Side-chain changes in a nanobody designed against an XRE family regulator

The target is an XRE family transcriptional regulator from the Pseudonocardiaceae, and the sequence used may be a single domain of it. The binder is a nanobody, numbered sequentially along its chain rather than by an antibody scheme.

Target: MPEPIFEAAAILGARIRARRQELKLSQEQLDGRTGVHWSYLGQVERGLRNPSLRNLLRLADGLEIDLAELVRELPAPPADEGENGPERRPRRV

Starting nanobody: DVQLQASGGGSVQAGGSLRLSCVASQNILSFDAMGWYRQVPGSQRERVALIVLEFTFYAGSVEGRFTISRDNAKNSIYLQMNNLKPEDSAVYYCRATRRLGYWGQGTQVTVSS

The predicted pose of the binder on its target:
Amino acid sequence: MPEPIFEAAAILGARIRARRQELKLSQEQLDGRTGVHWSYLGQVERGLRNPSLRNLLRLADGLEIDLAELVRELPAPPADEGENGPERRPRRV
Amino acid sequence: DVQLQASGGGSVQAGGSLRLSCVASQNILSFDAMGWYRQVPGSQRERVALIVLEFTFYAGSVEGRFTISRDNAKNSIYLQMNNLKPEDSAVYYCRATRRLGYWGQGTQVTVSS
Repeated sequence: MPEPIFEAAAILGARIRARRQELKLSQEQLDGRTGVHWSYLGQVERGLRNPSLRNLLRLADGLEIDLAELVRELPAPPADEGENGPERRPRRV
Repeated sequence: DVQLQASGGGSVQAGGSLRLSCVASQNILSFDAMGWYRQVPGSQRERVALIVLEFTFYAGSVEGRFTISRDNAKNSIYLQMNNLKPEDSAVYYCRATRRLGYWGQGTQVTVSS
């Protein structure tokens, strides 16, 4: 089972999956509503992708939910590396 | 404020087991994610296991050997660590997240061959 790319991606993917399941939709059925390919959707749900604003808007529409509900209080990802970022970061002057 | 207290570390021979515990000062249902990370000196912390809603994720190096679990009544998460290997030796940290991330103090795990 691959790791999510960062913590917020896992949270977002889980929210998308939970809403899809609440609506009793398959990934293929959501693809049909949104034009977001079901294979890509599966990776988004597992936190393996960083979906564009365009894809998020399409997903929120097909899930009959405000995008704000999917992205509420997502944690900021590390600035220039994965979730485990460097011990310290370069500073600007 | 959010406080996380990790415990259960110790020394064990390879092939052994340990169970880590992390108790939160707040209701753990208020977090979007909780998990376990580990760090060896000179390296970045790496994600070991994560719970998000009803879904769990594991680093490939620990899958099948480690199990993360949650007890909502005790405001706790656990990491059951089986078939431990020397490369699992690290300081283990618990983390909880809702917009901001909170870290517990580390607990040392040492696995000798």

The site centres on a target helix that presents Glu7, a nonpolar patch of Ala10, Ile11 and Ala14, and then Arg15 and Arg17. Around it lie the N-terminal segment, Arg46 from another helix, and a loop carrying Glu73 and Pro75. The nanobody's CDR1 and CDR2 rest on the helix, while CDR3 reaches Glu7 and the loop.

All structures here are predictions, and the effect of each mutation is inferred from them rather than measured. Each trial mutates the best design so far, called the parent.

Trial 1. Mutating tyrosine 58 to lysine in CDR2 leaves predicted binding essentially unchanged. Either side chain only grazes the target's Met1 and Glu3, so the new positive charge finds no firm partner. The starting design remains the parent.

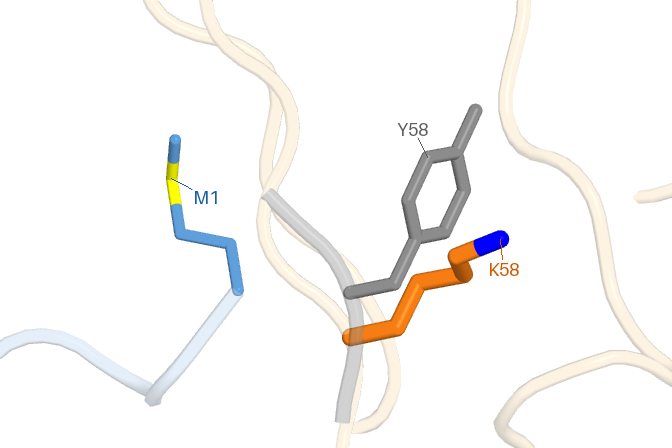
Tyrosine 58 to lysine near target Met1, with the old side chain gray, the new one orange and the target blue. Dashes in these pictures mark polar contacts in a single prediction; the text follows the consensus of the predictions, so the two can differ.

Trial 2. Leucine 50 to tyrosine and threonine 56 to histidine, both in CDR2, together weaken the modelled interaction. Leu50 only brushes the target, whereas Tyr50 packs against its Glu7 and forms a hydrogen bond there. His56 finds no steady partner. Elsewhere, the binder's Arg47 loses its salt bridge to target Glu3, and its Phe57 leaves Ala10. The new bond may come at the expense of neighbouring contacts, and neither mutation is kept.

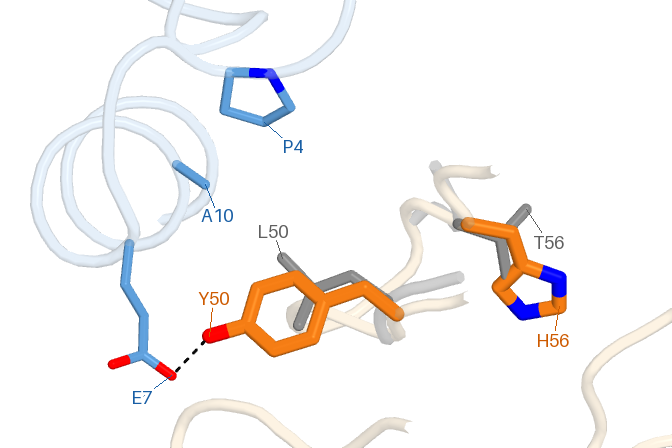
Leucine 50 to tyrosine and threonine 56 to histidine, with target Pro4, Glu7 and Ala10.

Trial 3. Arginine 98 to tyrosine in CDR3 is predicted to weaken binding. Arg98 packs against target Glu73 and forms a salt bridge with it, but the uncharged tyrosine makes no lasting contact. The nanobody shifts and its Arg99 takes up a bridge to Glu73, apparently without making good the loss. Arg98 stays.

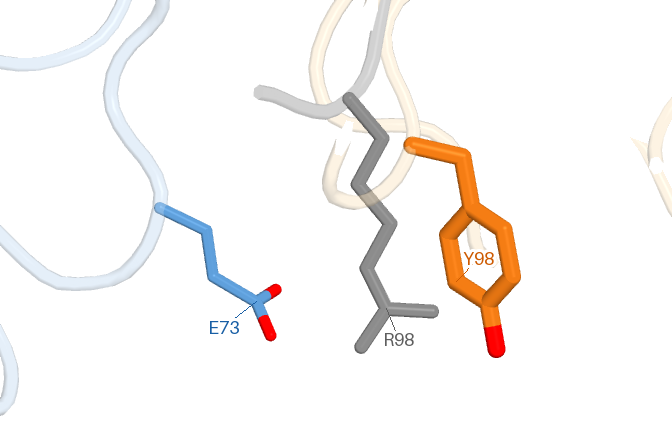
Arginine 98 to tyrosine, beside target Glu73.

Trial 4. With threonine 56 to histidine and phenylalanine 57 to arginine in CDR2, the modelled interaction gets weaker. The parent's Phe57 lies against target Met1, Pro4, Ala10 and Arg46, while the variant has no reliable placement. A positive charge plausibly suits this largely nonpolar spot beside an arginine poorly, although His56 may share responsibility. Both are discarded.

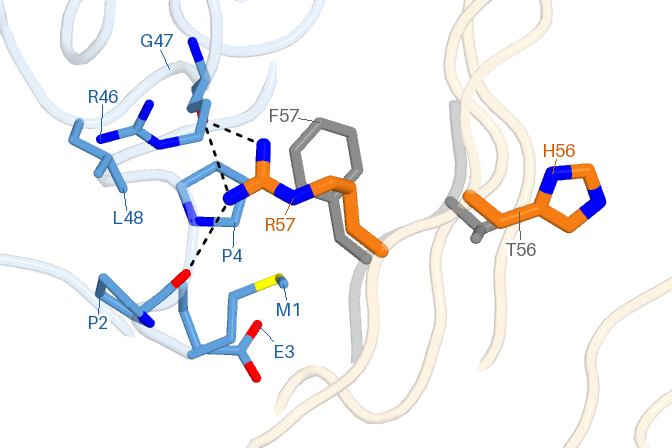
Threonine 56 to histidine and phenylalanine 57 to arginine, with target Met1 to Pro4 and Arg46 to Leu48.

Trial 5. Changing threonine 97 to arginine in CDR3 sharply weakens predicted binding. Thr97 hydrogen-bonds to target Glu7 and packs against both it and Pro75. Arginine might seem a natural partner for glutamate, but the model no longer settles on a binding arrangement, perhaps because the side chain is too long for the space. Thr97 is retained.

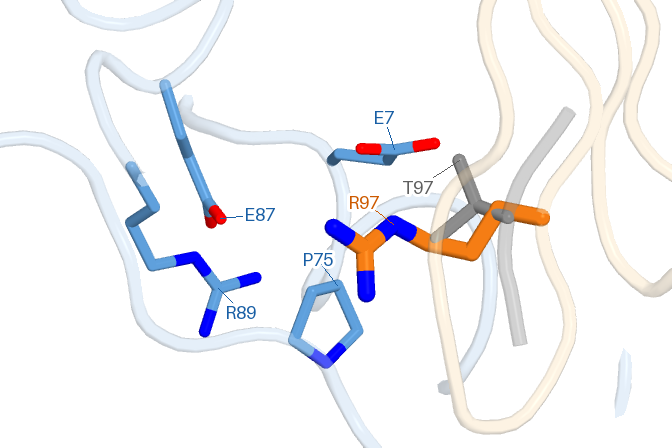
Threonine 97 to arginine, with target Glu7, Pro75, Glu87 and Arg89.

Trial 6. Serine 30 to arginine in CDR1 strengthens the modelled interaction. Neither residue touches the target consistently, and the only new contact is a distant hydrogen bond from the binder's Gln44 to the backbone of target Glu81. The contacts offer no clear explanation. The Arg30 variant becomes the parent.

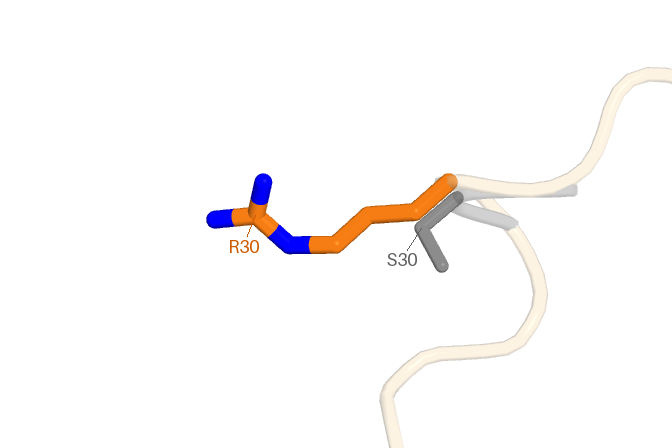
Serine 30 to arginine, with no target residue near enough to draw.

Trial 7. When CDR2 is mutated from valine 52 to tyrosine, predicted binding becomes much weaker. Val52 sits against Ile11 and Ala14 on the target helix, and the variant cannot be placed with confidence. A large ring probably holds the two surfaces apart. The mutation is dropped.

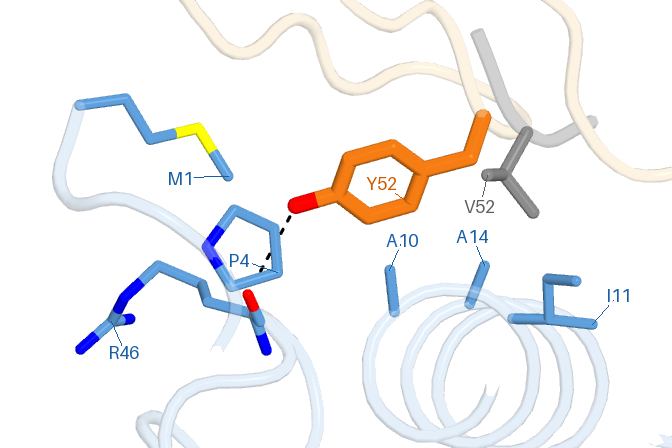
Valine 52 to tyrosine, with target Met1, Pro4, Ala10, Ile11, Ala14 and Arg46.

Trial 8. Arginine 98 to methionine in CDR3 greatly weakens the modelled interaction. Methionine is long and flexible but cannot reproduce the salt bridge to target Glu73, and no dependable complex emerges. Together with trial 3, this suggests that the charge matters. The parent keeps Arg98.

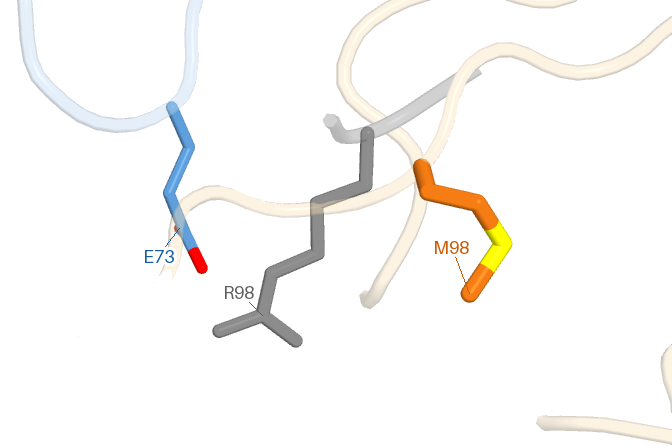
Arginine 98 to methionine near target Glu73, with the variant laid onto the parent's pose.

Trial 9. Valine 52 to methionine in CDR2 is predicted to weaken binding severely. As with tyrosine, the fit against target Ile11 and Ala14 gives way to an uncertain placement. Methionine is nonpolar, so size or shape is the likelier problem. Val52 remains.

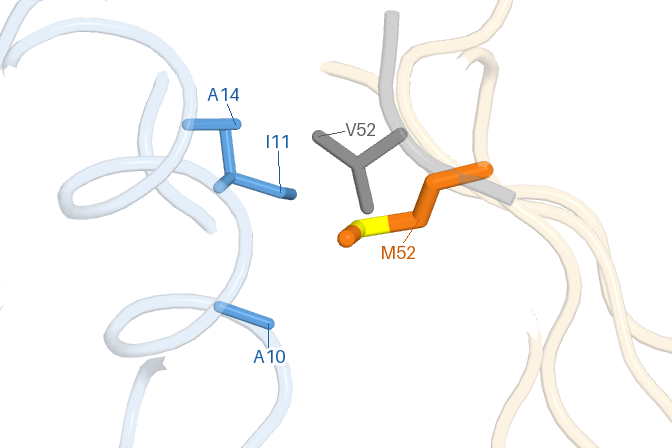
Valine 52 to methionine, with target Ala10, Ile11 and Ala14.

Trial 10. Mutating aspartate 32 to valine in CDR1 makes the modelled interaction stronger. Asp32 forms a salt bridge with target Arg15 but also lies near the like charge of Glu73. Valine keeps the packing on Ile11 and adds packing on Glu73, while the binder's Leu50 and Leu53 settle against Glu7 and Arg15 respectively. Relief of repulsion and closer packing seem to outweigh the lost bridge. Val32 joins Arg30 in the parent.

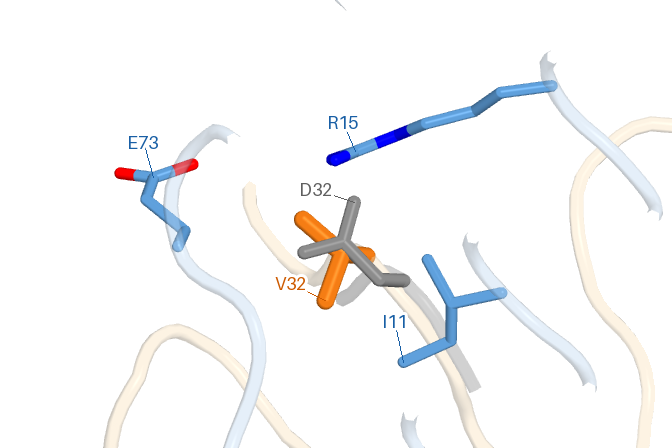
Aspartate 32 to valine, with target Ile11, Arg15 and Glu73.

Trial 11. Phenylalanine 55 to isoleucine in CDR2 brings a large fall in predicted binding. The ring spans target Ala14, Arg17 and Ala18, whereas isoleucine reaches only Ala14, and the binder's Leu53 also loses touch with Arg15. A shorter, branched side chain appears unable to cover this stretch of helix, and Phe55 is kept.

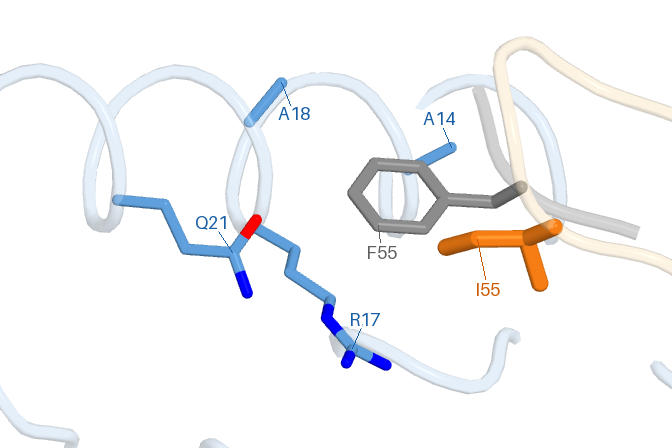
Phenylalanine 55 to isoleucine, with target Ala14, Arg17, Ala18 and Gln21.

Trial 12. Valine 32 to asparagine in CDR1, combined with glutamate 54 to lysine in CDR2, leaves the modelled interaction about as strong as before. Asn32 still packs on target Ile11 and hydrogen-bonds to Arg15 and Glu73. Lys54 bonds to target Gln21, which Glu54 scarcely reaches. These gains may be offset by the loss of Leu50's packing on target Glu7 and Arg99's backbone bond to Glu73. The parent is unchanged.

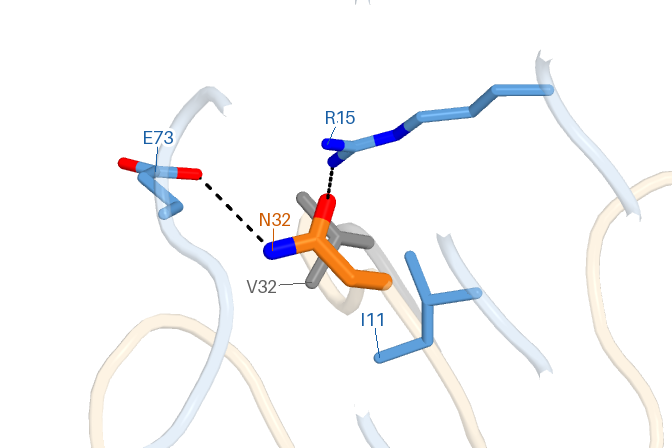
Valine 32 to asparagine, with target Ile11, Arg15 and Glu73.

Trial 13. Predicted binding weakens markedly on changing phenylalanine 57 to valine in CDR2. Phe57 touches target Pro4, Ala10 and Arg46, but valine retains only Pro4. A new backbone hydrogen bond from the binder's Gly60 to target Glu3 does not compensate. The site seems to need the reach of the ring, so Phe57 stays.

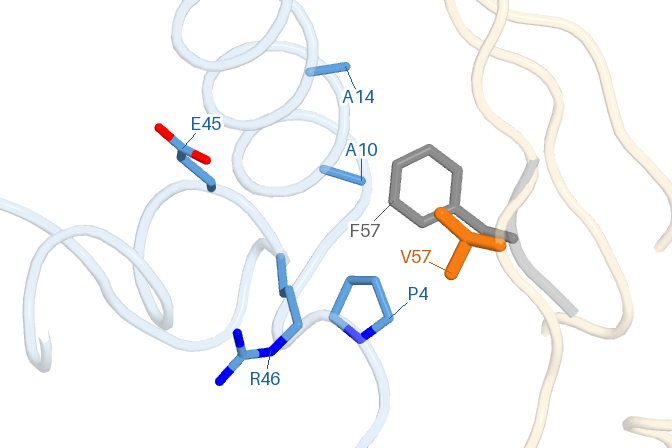
Phenylalanine 57 to valine, with target Pro4, Ala10, Ala14, Glu45 and Arg46.

Trial 14. Arginine 98 to tyrosine, now in the parent carrying Arg30 and Val32, makes the modelled interaction far weaker. The salt bridge to target Glu73 is again removed, and this time the nanobody finds no convincing position. The result supports a need for positive charge here, and the mutation is set aside.

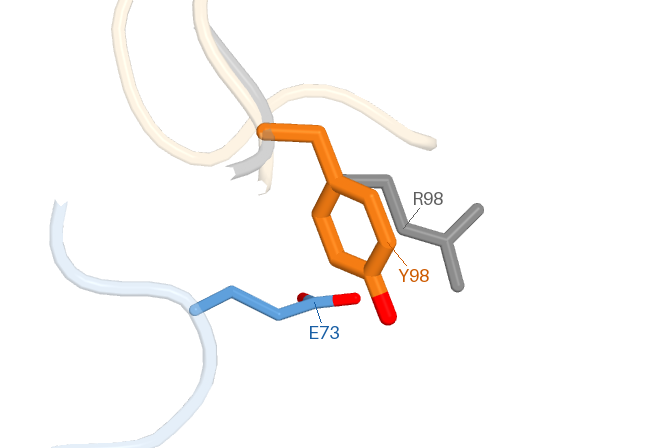
Arginine 98 to tyrosine beside target Glu73, with the variant superimposed on the parent's pose.

Trial 15. Glutamate 54 to arginine in CDR2 and arginine 95 to lysine in CDR3 are together predicted to strengthen binding. Arg54 gains a hydrogen bond to target Gln21, and Lys95 preserves the salt bridge to Glu7. Lys54 made a similar bond in trial 12 with no net gain, so the benefit cannot be assigned to that bond or to either mutation alone. Both pass into the parent.

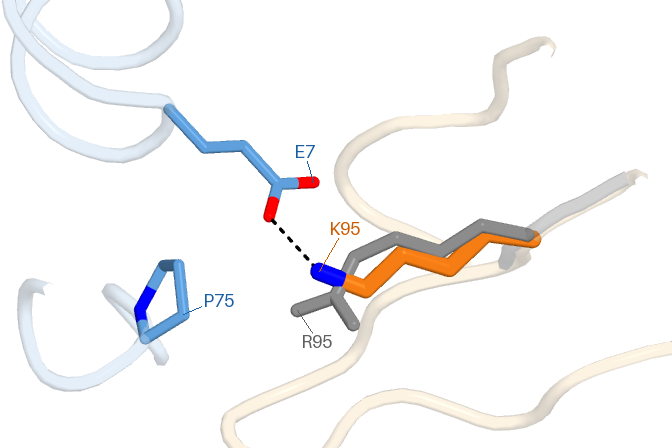
Arginine 95 to lysine, with target Glu7 and Pro75.

Trial 16. Pairing phenylalanine 55 to leucine in CDR2 with arginine 99 to tyrosine in CDR3 weakens the modelled interaction considerably. Leu55 keeps target Ala14 and Arg17 and picks up Met1, but loses Ala18, and the neighbouring Arg54 no longer bonds to Gln21. Tyr99 retains the backbone hydrogen bond to target Glu73 without the packing. New contacts with the target's N-terminus apparently fall short of replacing these. Either mutation could be responsible, and neither is kept.

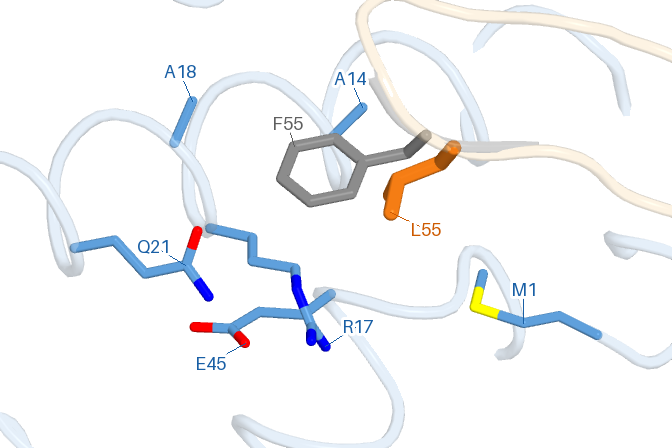
Phenylalanine 55 to leucine, with target Met1, Ala14, Arg17, Ala18, Gln21 and Glu45.

Trial 17. Leucine 29 to aspartate in CDR1 and threonine 97 to leucine in CDR3 have little combined effect on predicted binding. Position 29 makes no steady contact in either form. Leu97 still packs against target Glu7 and Pro75, and although threonine's hydrogen bond to Glu7 is gone, the binder's Tyr37 supplies one. Some packing is lost elsewhere, and the parent stands.

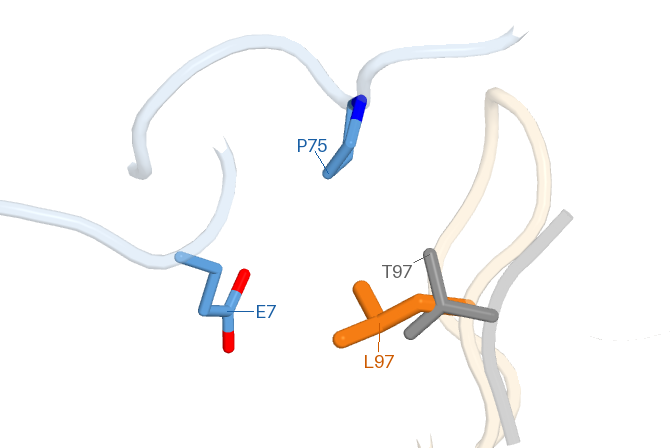
Threonine 97 to leucine, with target Glu7 and Pro75.

The best design is the one from trial 15, carrying Arg30, Val32, Arg54 and Lys95. Its interface is modelled with confidence, and it is predicted to bind far more strongly than the starting nanobody.

Final nanobody: DVQLQASGGGSVQAGGSLRLSCVASQNILRFVAMGWYRQVPGSQRERVALIVLRFTFYAGSVEGRFTISRDNAKNSIYLQMNNLKPEDSAVYYCKATRRLGYWGQGTQVTVSS

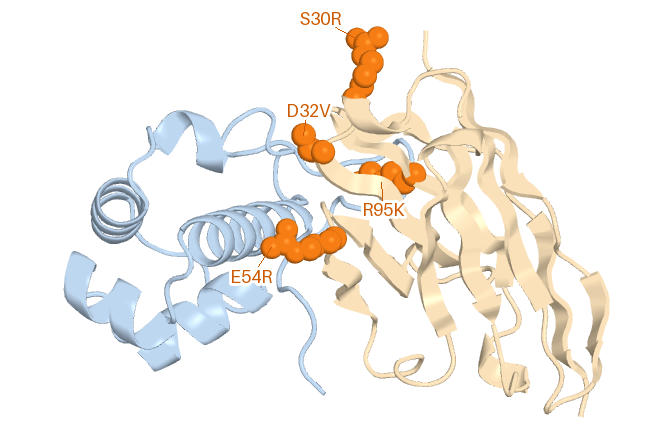
The final complex, with the target pale blue, the nanobody pale orange and the side chains that differ from the start as orange spheres.

The predictions favor a binder that covers the target helix with nonpolar side chains of well-matched size. Binder position 52 suits a small valine against Ile11 and Ala14. Positions 55 and 57 suit phenylalanines, the first spanning target Ala14, Arg17 and Ala18, the second reaching Pro4, Ala10 and Arg46. Enlarging the valine or shrinking either ring is disfavored.

Around this core, the models favor positive charges facing the target's glutamates, with lysine or arginine at binder position 95 for Glu7 and arginine at 98 for Glu73, although only its packing persists in the final model. Position 32, also beside Glu73, does better neutral than acidic. Position 97 accommodates threonine and apparently leucine, but not arginine. Arg54 belongs to a favorable pair of mutations, and Arg30 helps for reasons the contacts do not reveal. Above all, the predictions caution against giving up fitted packing or the charge at position 98, and against assuming that an added hydrogen bond is a gain.